Designing a nanobody against Helicobacter uroporphyrinogen-III synthase

A loop histidine sits just ahead of a helix on Helicobacter uroporphyrinogen-III synthase, the target of this nanobody. In the starting model, the nanobody's CDR2 meets that histidine and helix, while CDR3 lies along a nearby strand. All structures and binding outcomes here are computed, and none has been tested at the bench.

Target sequence: MREIVWVHSKEVTPYKTLILNEFCYYNLELNPKAFNALIFTSKNAVFSLLETLKNSPKLKTLQNIPSYALSEPSAKILQAHGFKVAFVGQKAHGKEFAKEIIPLLKDKKVLYPRAKEIVSHLDTILLEQGINLTQAIVYENKLKNLSLSEKNALKPKENSILIFTAISHAKAFLHYFEFLENYTAISIGNTTREFLLEQGITSYIAKKPSLEACLDLALSLKVKEY

Starting nanobody: EVQLVESGGGVVQPGGSLRLSCAASGFTVSSSPMYWYRQAAGIERELIASINTGGSTYYVDSVKGRFTISRDNSENTMYLQMNSLRAEDTGLYYCATLHFVGGLGQRVWGQGTLVTVSS

Co-folded model of the target and the binder:
């Protein structure tokens, strides 16, 4: 009988779930009054500030500084938590966002609370244009440290149906495990499917980028009808 | 202590090539973003290329297609391969990194290496 195994950030009960990454939030020793503009490209940077500064007057000071958000989801989180949102990126894309905010950030002292690793070149483009940019690592999505015994206990059985819900989860899986020929892969969306294909792994793709659609597909594959 | 030392500058004719090196100490080149800047006489330093920790590269338009940034983790060194050099490429070339102390980024510069492109 084929087991359904999630490769995801949270348990998906009652199914086996491989949680192979963890977010780490980092408290910062900085003076918020040195800055008059904030950039946010991820909700996780907002959550890190909220969590690590929850008992600090620095949080109120940061909330009063105008924030420039890459996308509407980040802006909504900022607004919900008392930040002043001065701008929201229209295309949710780093290069276009840079073009939009550069004229607004001229002569500003900008703080960019960011992930340890970023894939965009927003920081470089802003530096190229002479923006006074200070970058602070406030969170990291990193591989869990797994012992050999933990790795062996987590290894999916032969013929498992593996559901990958993000590129980061697929990368973490391939770091620890071989993708066996008898495994079946399901991707939540095109970006995850394309990543897996680059690794030589063909995957089915859910009709919608949702956990429910992934599960429905996995259940249909578990019971062979034709 | 984080330090960067550039080398490989020199005099070259238009259309020629040079490879610049940036030897790093006090950190691993793959663990921080790395940058190349240049400074022509009378002009402020300008960023020309970068490589992030994931290996993704960025180039300004004036060097795109002619310059290639790379790194060698075994030598702890970043490189800039400069091809099809032009007179306007003449200047001091600096490498830089964004070094994080307590999570806060600080720019660290090398001393620069001179590239002269002349007939």
């Amino acid at each position: 009988m084929r087991e359904i195994v999630w490769v995801h950030s949270k348990e998906v009960t009652p199914y086996k779930t491989l949680i192979l990454n963890e977010f780490c939030y980092y408290n910062l020793e900085l003076n918020p009054k040195a800055f008059n503009a904030l950039i946010f490209t991820s909700k996780n940077a907002v959550f890190s500030l909220l969590e690590t500064l929850k008992n600090s007057p620095k949080l109120k000071t940061l909330q009063n500084i105008p924030s420039y958000a890459l996308s509407e989801p980040s802006a909504k989180i900022l607004q919900a938590h008392g930040f002043k949102v001065a701008f929201v990126g229209q295309k949710a894309h780093g290069k276009e966002f840079a073009k939009e905010i550069i004229p607004l950030l001229k002569d500003k002292k900008v703080l960019y609370p960011r992930a340890k690793e970023i894939v965009s070149h927003l920081d470089t483009i802003l530096l190229e244009q002479g923006i006074n940019l200070t970058q602070a690592i406030v969170y990291e999505n990193k591989l869990k440290n797994l012992s050999l015994s933990e790795k062996n206990a987590l290894k999916p059985k032969e013929n498992s149906i593996l559901i990958f819900t993000a590129i980061s989860h697929a990368k973490a899986f391939l770091h620890y495990f071989e993708f066996l020929e008898n495994y079946t892969a399901i991707s939540i969306g095109n970006t995850t499917r394309e990543f897996l294909l680059e690794q030589g792994i063909t995957s089915y793709i859910a009709k919608k980028p949702s956990l429910e659609a992934c599960l429905d597909l996995a259940l249909s594959l578990k019971v062979k009808e034709y | 202590e984080v330090q960067l030392v550039e080398s490989g500058g020199g005099v070259v004719q238009p259309g020629g090539s040079l490879r610049l090196s940036c030897a790093a100490s006090g950190f691993t080149v793959s663990s921080s973003p790395m940058y190349w800047y240049r400074q022509a006489a009378g002009i402020e330093r300008e960023l020309i290329a970068s490589i992030n920790t994931g290996g993704s590269t960025y180039y300004v338009d004036s060097v795109k297609g002619r310059f290639t940034i790379s790194r060698d983790n075994s030598e702890n060194t970043m490189y800039l391969q400069m091809n099809s050099l032009r007179a306007e490429d003449t200047g001091l070339y600096y490498c830089a990194t964004l070094h994080f102390v307590g999570g806060l980024g600080q720019r660290v510069w090398g001393q620069g290496t001179l590239v002269t492109v002349s007939s």

Numbering runs sequentially along each chain, not by an antibody scheme, and the histidine is target H121. Each round makes one mutation in the parent, meaning the best nanobody so far, and is compared with it.

1. Q: Rank F100L against the parent: which binds more strongly? A: The parent, by a wide predicted margin. In CDR3, F100 rests against Q135 and I137 on the target strand. Leucine keeps the hydrophobicity but yields no reliable binding pose, which suggests that the ring's size or flat face matters.

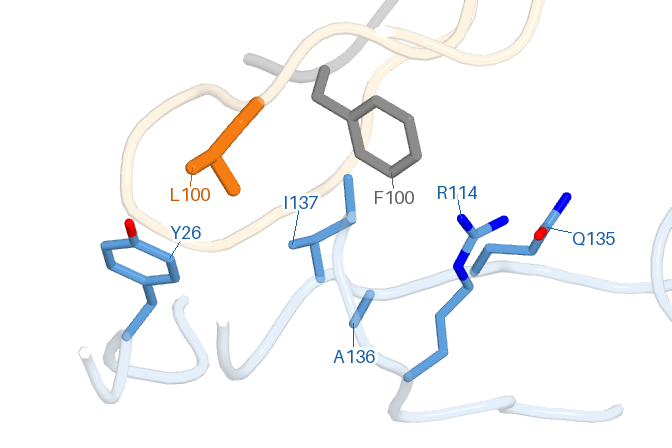
F100L near target R114, Q135 and I137, with the old side chain gray, the new one orange and target residues blue. Throughout, dashed lines are the polar contacts of just the one model drawn; a bond that most other predictions lack is treated as absent in the text.

2. Q: What does F100T do to complex formation? A: It is predicted to be strongly disfavored. The model cannot place this variant with confidence. Threonine is short and partly polar, and probably cannot cover target Q135 and I137 as the ring does.

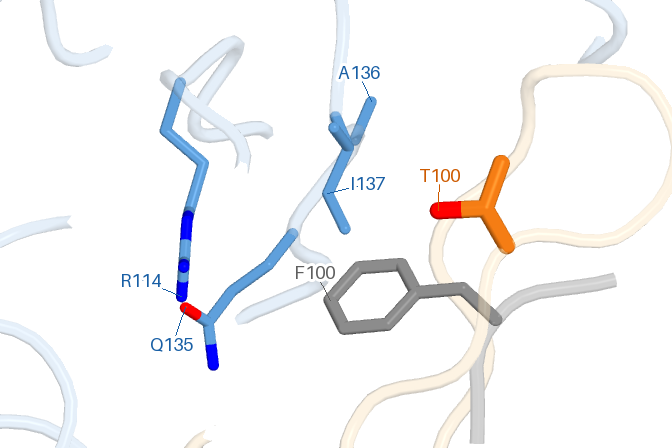
F100T beside target R114, Q135, A136 and I137.

3. Q: True or false: Y58Q strengthens binding. A: False; predicted binding gets much weaker. Y58 in CDR2 lies across target H121, T124, I125 and E128 and hydrogen bonds to E128. Glutamine can also hydrogen bond, but it lacks that broad packing surface, a likely reason why no dependable pose emerges.

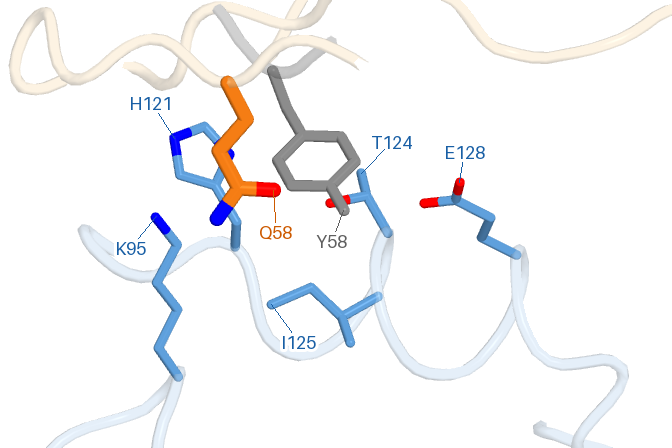
Y58Q with target H121, T124, I125 and E128.

4. Q: Judge the L104I variant: does binding drop? A: No, it is predicted to climb sharply. L104 in CDR3 touches target L30; isoleucine keeps that contact and adds target A136. Branching closer to the backbone seems to fit this hydrophobic patch better at the same size. The variant becomes the parent.

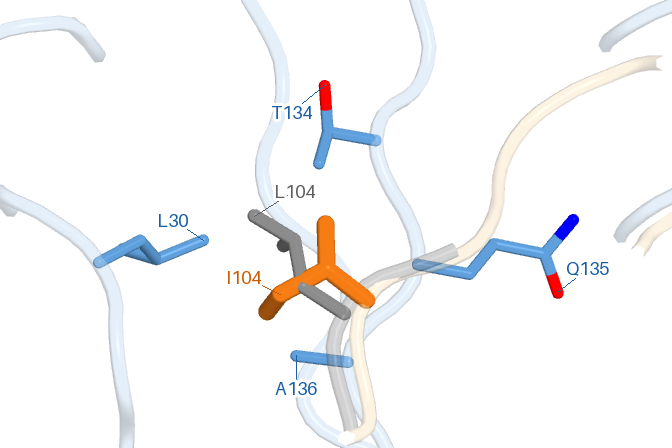
L104I among target L30, T134, Q135 and A136.

5. Q: Does G103T disrupt association with the target? A: Yes, modeled association weakens. G103 in CDR3 makes a backbone-to-backbone hydrogen bond with target I137. Threonine preserves it and adds packing against target Y26 and I137, but binder F100 loses touch with target Q135, and binder K64 comes close to the similarly charged target K95. Those costs may outweigh the gain.

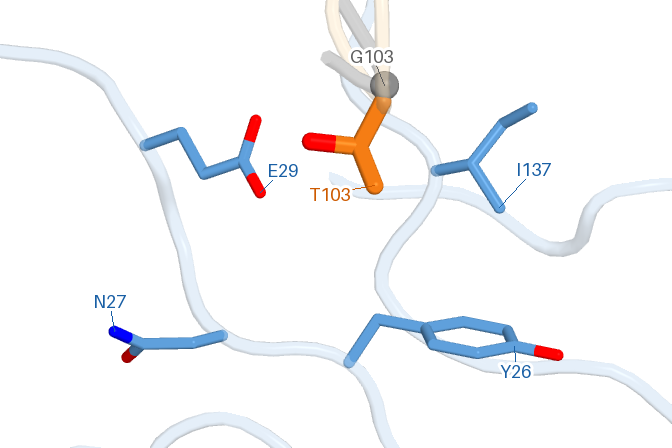
G103T near target Y26, N27, E29 and I137.

6. Q: Is G105F harmful or helpful to the complex? A: Very harmful, by prediction. The backbone of G105 in CDR3 hydrogen bonds to that of target Q135, whereas the phenylalanine variant has no convincing docked arrangement. So close an approach to the strand may leave no room for a ring.

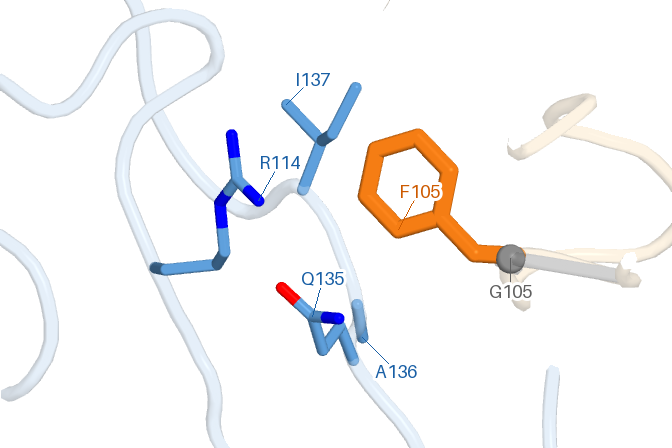
G105F beside target R114, Q135, A136 and I137.

7. Q: Which binds more strongly, G103V or the parent? A: The parent is predicted to. Valine retains the backbone bond to target I137 and touches target Y26, E29 and I137, yet binder F100 again loses target Q135. Threonine and valine both branch near the backbone, so their shared shape may unsettle CDR3.

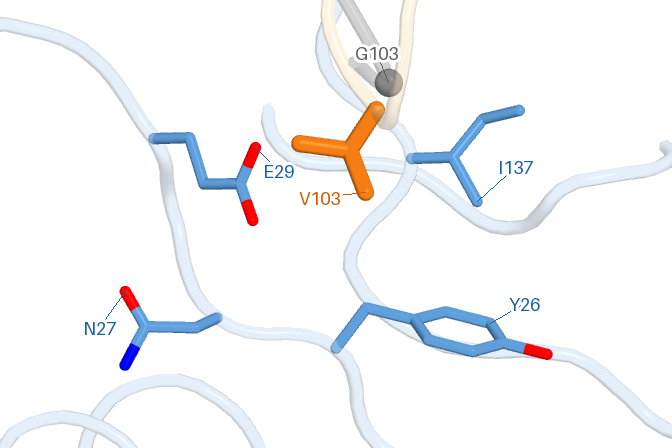
G103V with target Y26, N27, E29 and I137.

8. Q: How does F100M affect complex formation? A: It is predicted to be heavily disfavored. The ring's packing on target Q135 and I137 gives way to an uncertain pose. Methionine has reach and flexibility, but these apparently cannot replace a rigid aromatic face.

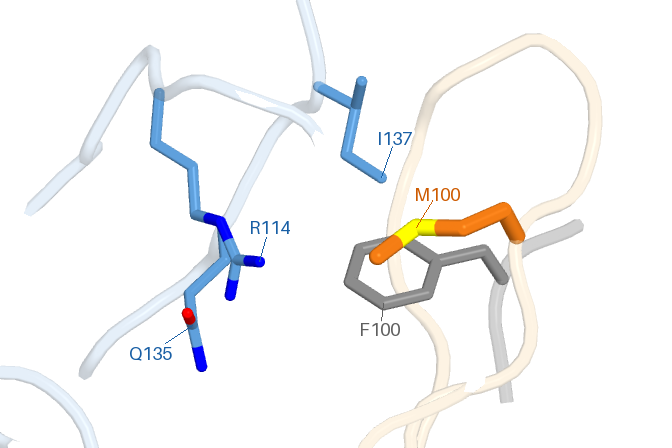
F100M near target R114, Q135 and I137.

9. Q: True or false: F100N strengthens binding. A: False; computed binding is far weaker. No trustworthy pose is found. Asparagine's amide is flat, but probably too small and polar to take over the ring's contacts with target Q135 and I137.

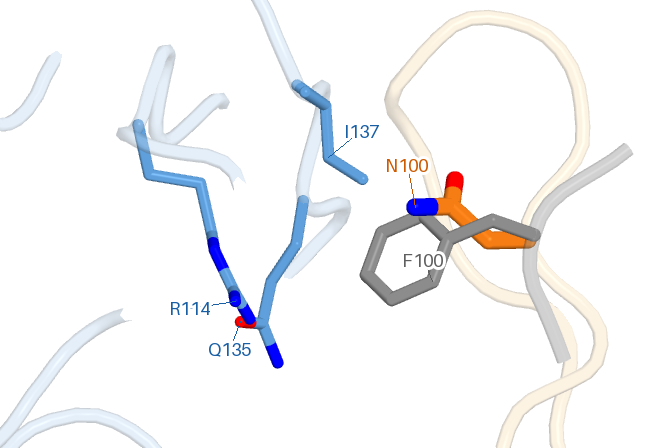
F100N, laid onto the parent's pose, with target R114, Q135 and I137.

10. Q: Judge T53V: does binding drop? A: Yes, it is predicted to drop. In the current parent, T53 of CDR2 hydrogen bonds to target E117. Valine has nearly the same shape but no hydroxyl, and makes no consistent target contact. Binder N52 gains packing against target H121, apparently too little to repay the lost bond.

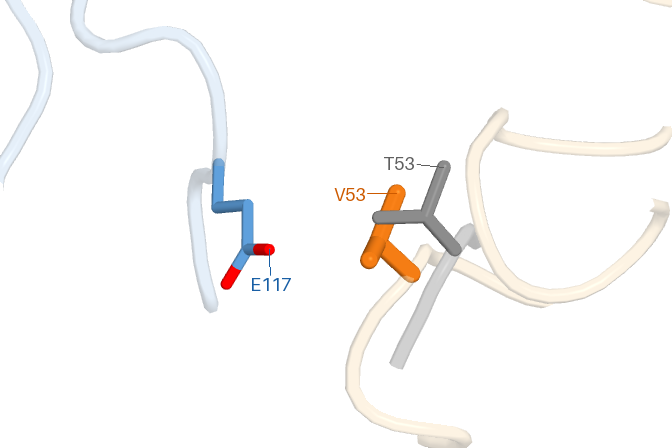
T53V beside target E117.

11. Q: Does Y58N disrupt association? A: Yes, severely in the model. Asparagine only grazes target H121, T124 and E128, where tyrosine packs broadly and bonds to E128. The backbone of binder T57 also loses its hydrogen bond to target H121, suggesting that the ring helps hold its neighbor in place.

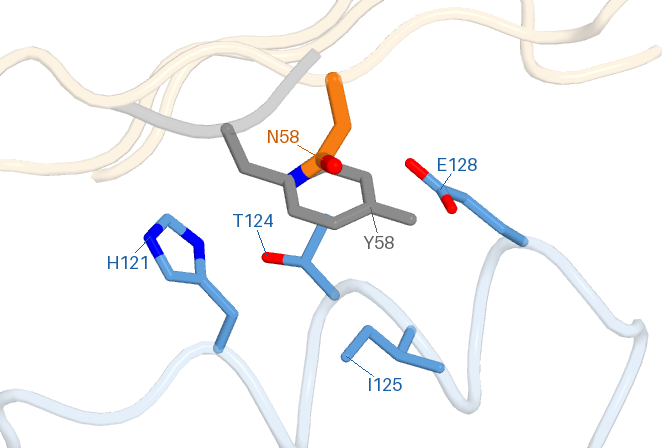
Y58N among target H121, T124, I125 and E128.

12. Q: Is N52L harmful or helpful? A: It is predicted to be very harmful. In this parent, N52 of CDR2 only brushes target I118, V119 and H121, while leucine packs against V119, S120 and H121. The contacts alone do not explain the loss, though a small polar group may suit this loop's backbone better.

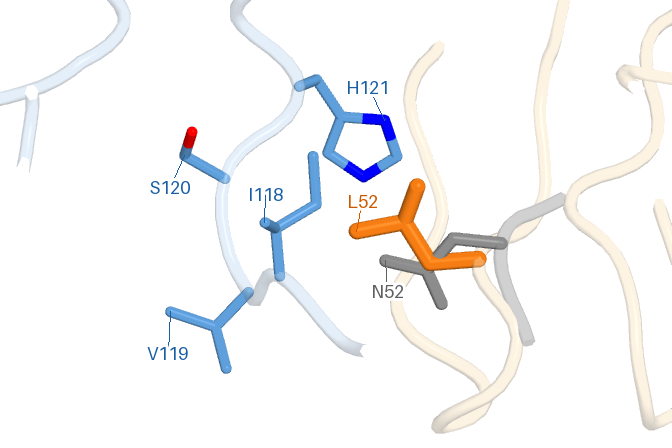
N52L along target I118, V119, S120 and H121.

13. Q: Rank S50F against the parent: which binds more strongly? A: The parent is expected to be far stronger. S50 in CDR2 makes only glancing contact with target H121 and T124, and phenylalanine leaves the pose unresolved. Light contact need not mean spare room, and the ring probably crowds the interface.

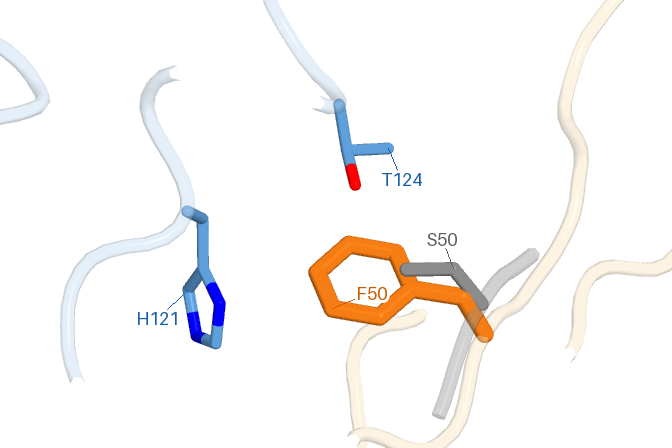
S50F near target H121 and T124.

14. Q: What is the outlook for complex formation with F100I? A: It is predicted to be strongly disfavored. The parent's fit against target Q135 and I137 is replaced by no credible pose. As with leucine and methionine, hydrophobicity alone seems insufficient here.

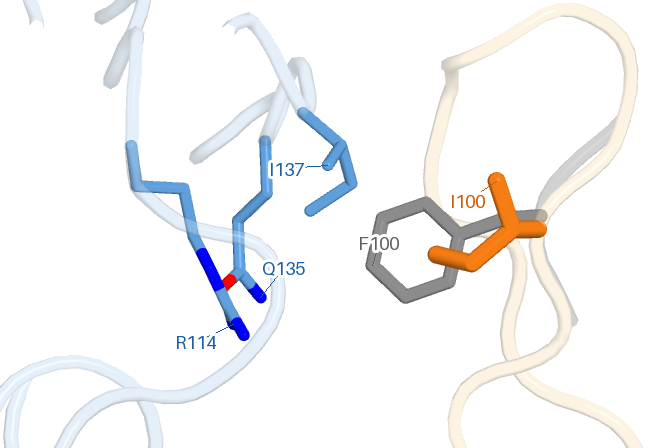
F100I beside target R114, Q135 and I137.

15. Q: True or false: G54V strengthens binding. A: True, predicted binding improves. G54 in CDR2 has no lasting contact with the target, whereas valine reaches target V119. Pairing these hydrophobic side chains plausibly extends the interface. G54V joins L104I in the parent.

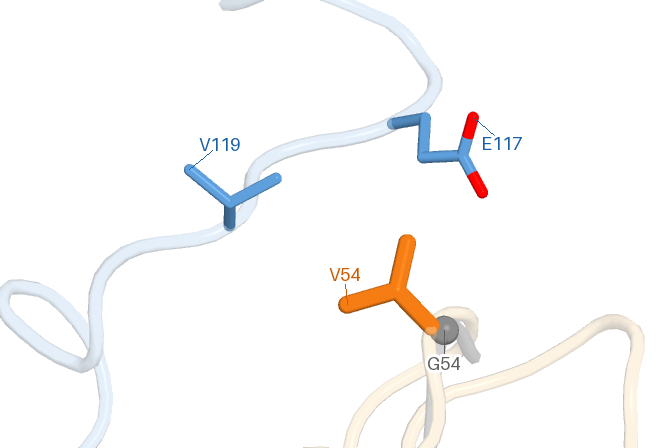
G54V with target E117 and V119.

16. Q: Judge G103T on this new parent: does binding drop? A: Yes, modeled binding drops. Threonine keeps glycine's backbone bond to target I137 and packs against target Y26 and I137, while binder I104 picks up target E29. But binder F100 loses target Q135, as in rounds 5 and 7. That recurring loss is a likelier cause than the charge pairing seen only in round 5.

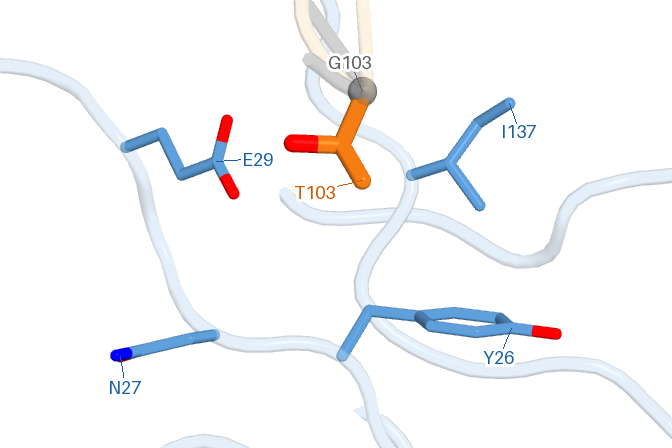
G103T beside target Y26, N27, E29 and I137.

The best design overall is G54V/L104I. It is predicted to bind far better than the starting nanobody, with moderate confidence in the modeled interface.

Final nanobody: EVQLVESGGGVVQPGGSLRLSCAASGFTVSSSPMYWYRQAAGIERELIASINTVGSTYYVDSVKGRFTISRDNSENTMYLQMNSLRAEDTGLYYCATLHFVGGIGQRVWGQGTLVTVSS

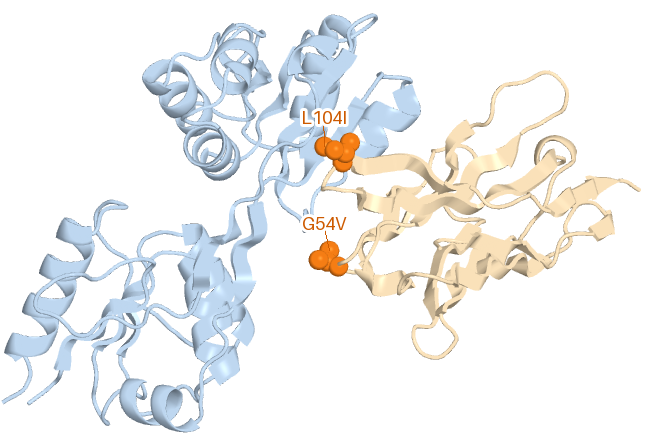
The whole final complex, with the target pale blue, the binder pale orange and the side chains changed by G54V/L104I as orange spheres.

So what does this target want? The predictions favor two aromatic anchors on the binder: Y58 across target H121 and the helix, with a hydrogen bond to E128, and F100 against target Q135 and I137. They also favor keeping binder G103 and G105, whose backbones pair with the target strand. Binder L47, V60 and L98 add packing, though no round tests them.

Around that core, the models prefer compact, branched hydrophobic side chains where the target offers a match: binder I104 against L30 and A136, and binder V54 against V119. Small polar residues are favored at binder S50, N52 and T53. In the final model, the first two hydrogen bond to target T124 and the backbone of target V119, respectively.

The predictions argue against non-aromatic replacements for either anchor, branched side chains at binder position 103, bulky rings at 50 or 105, and hydrophobic swaps at 52 or 53. Extra packing is not enough by itself, so check what each new contact displaces.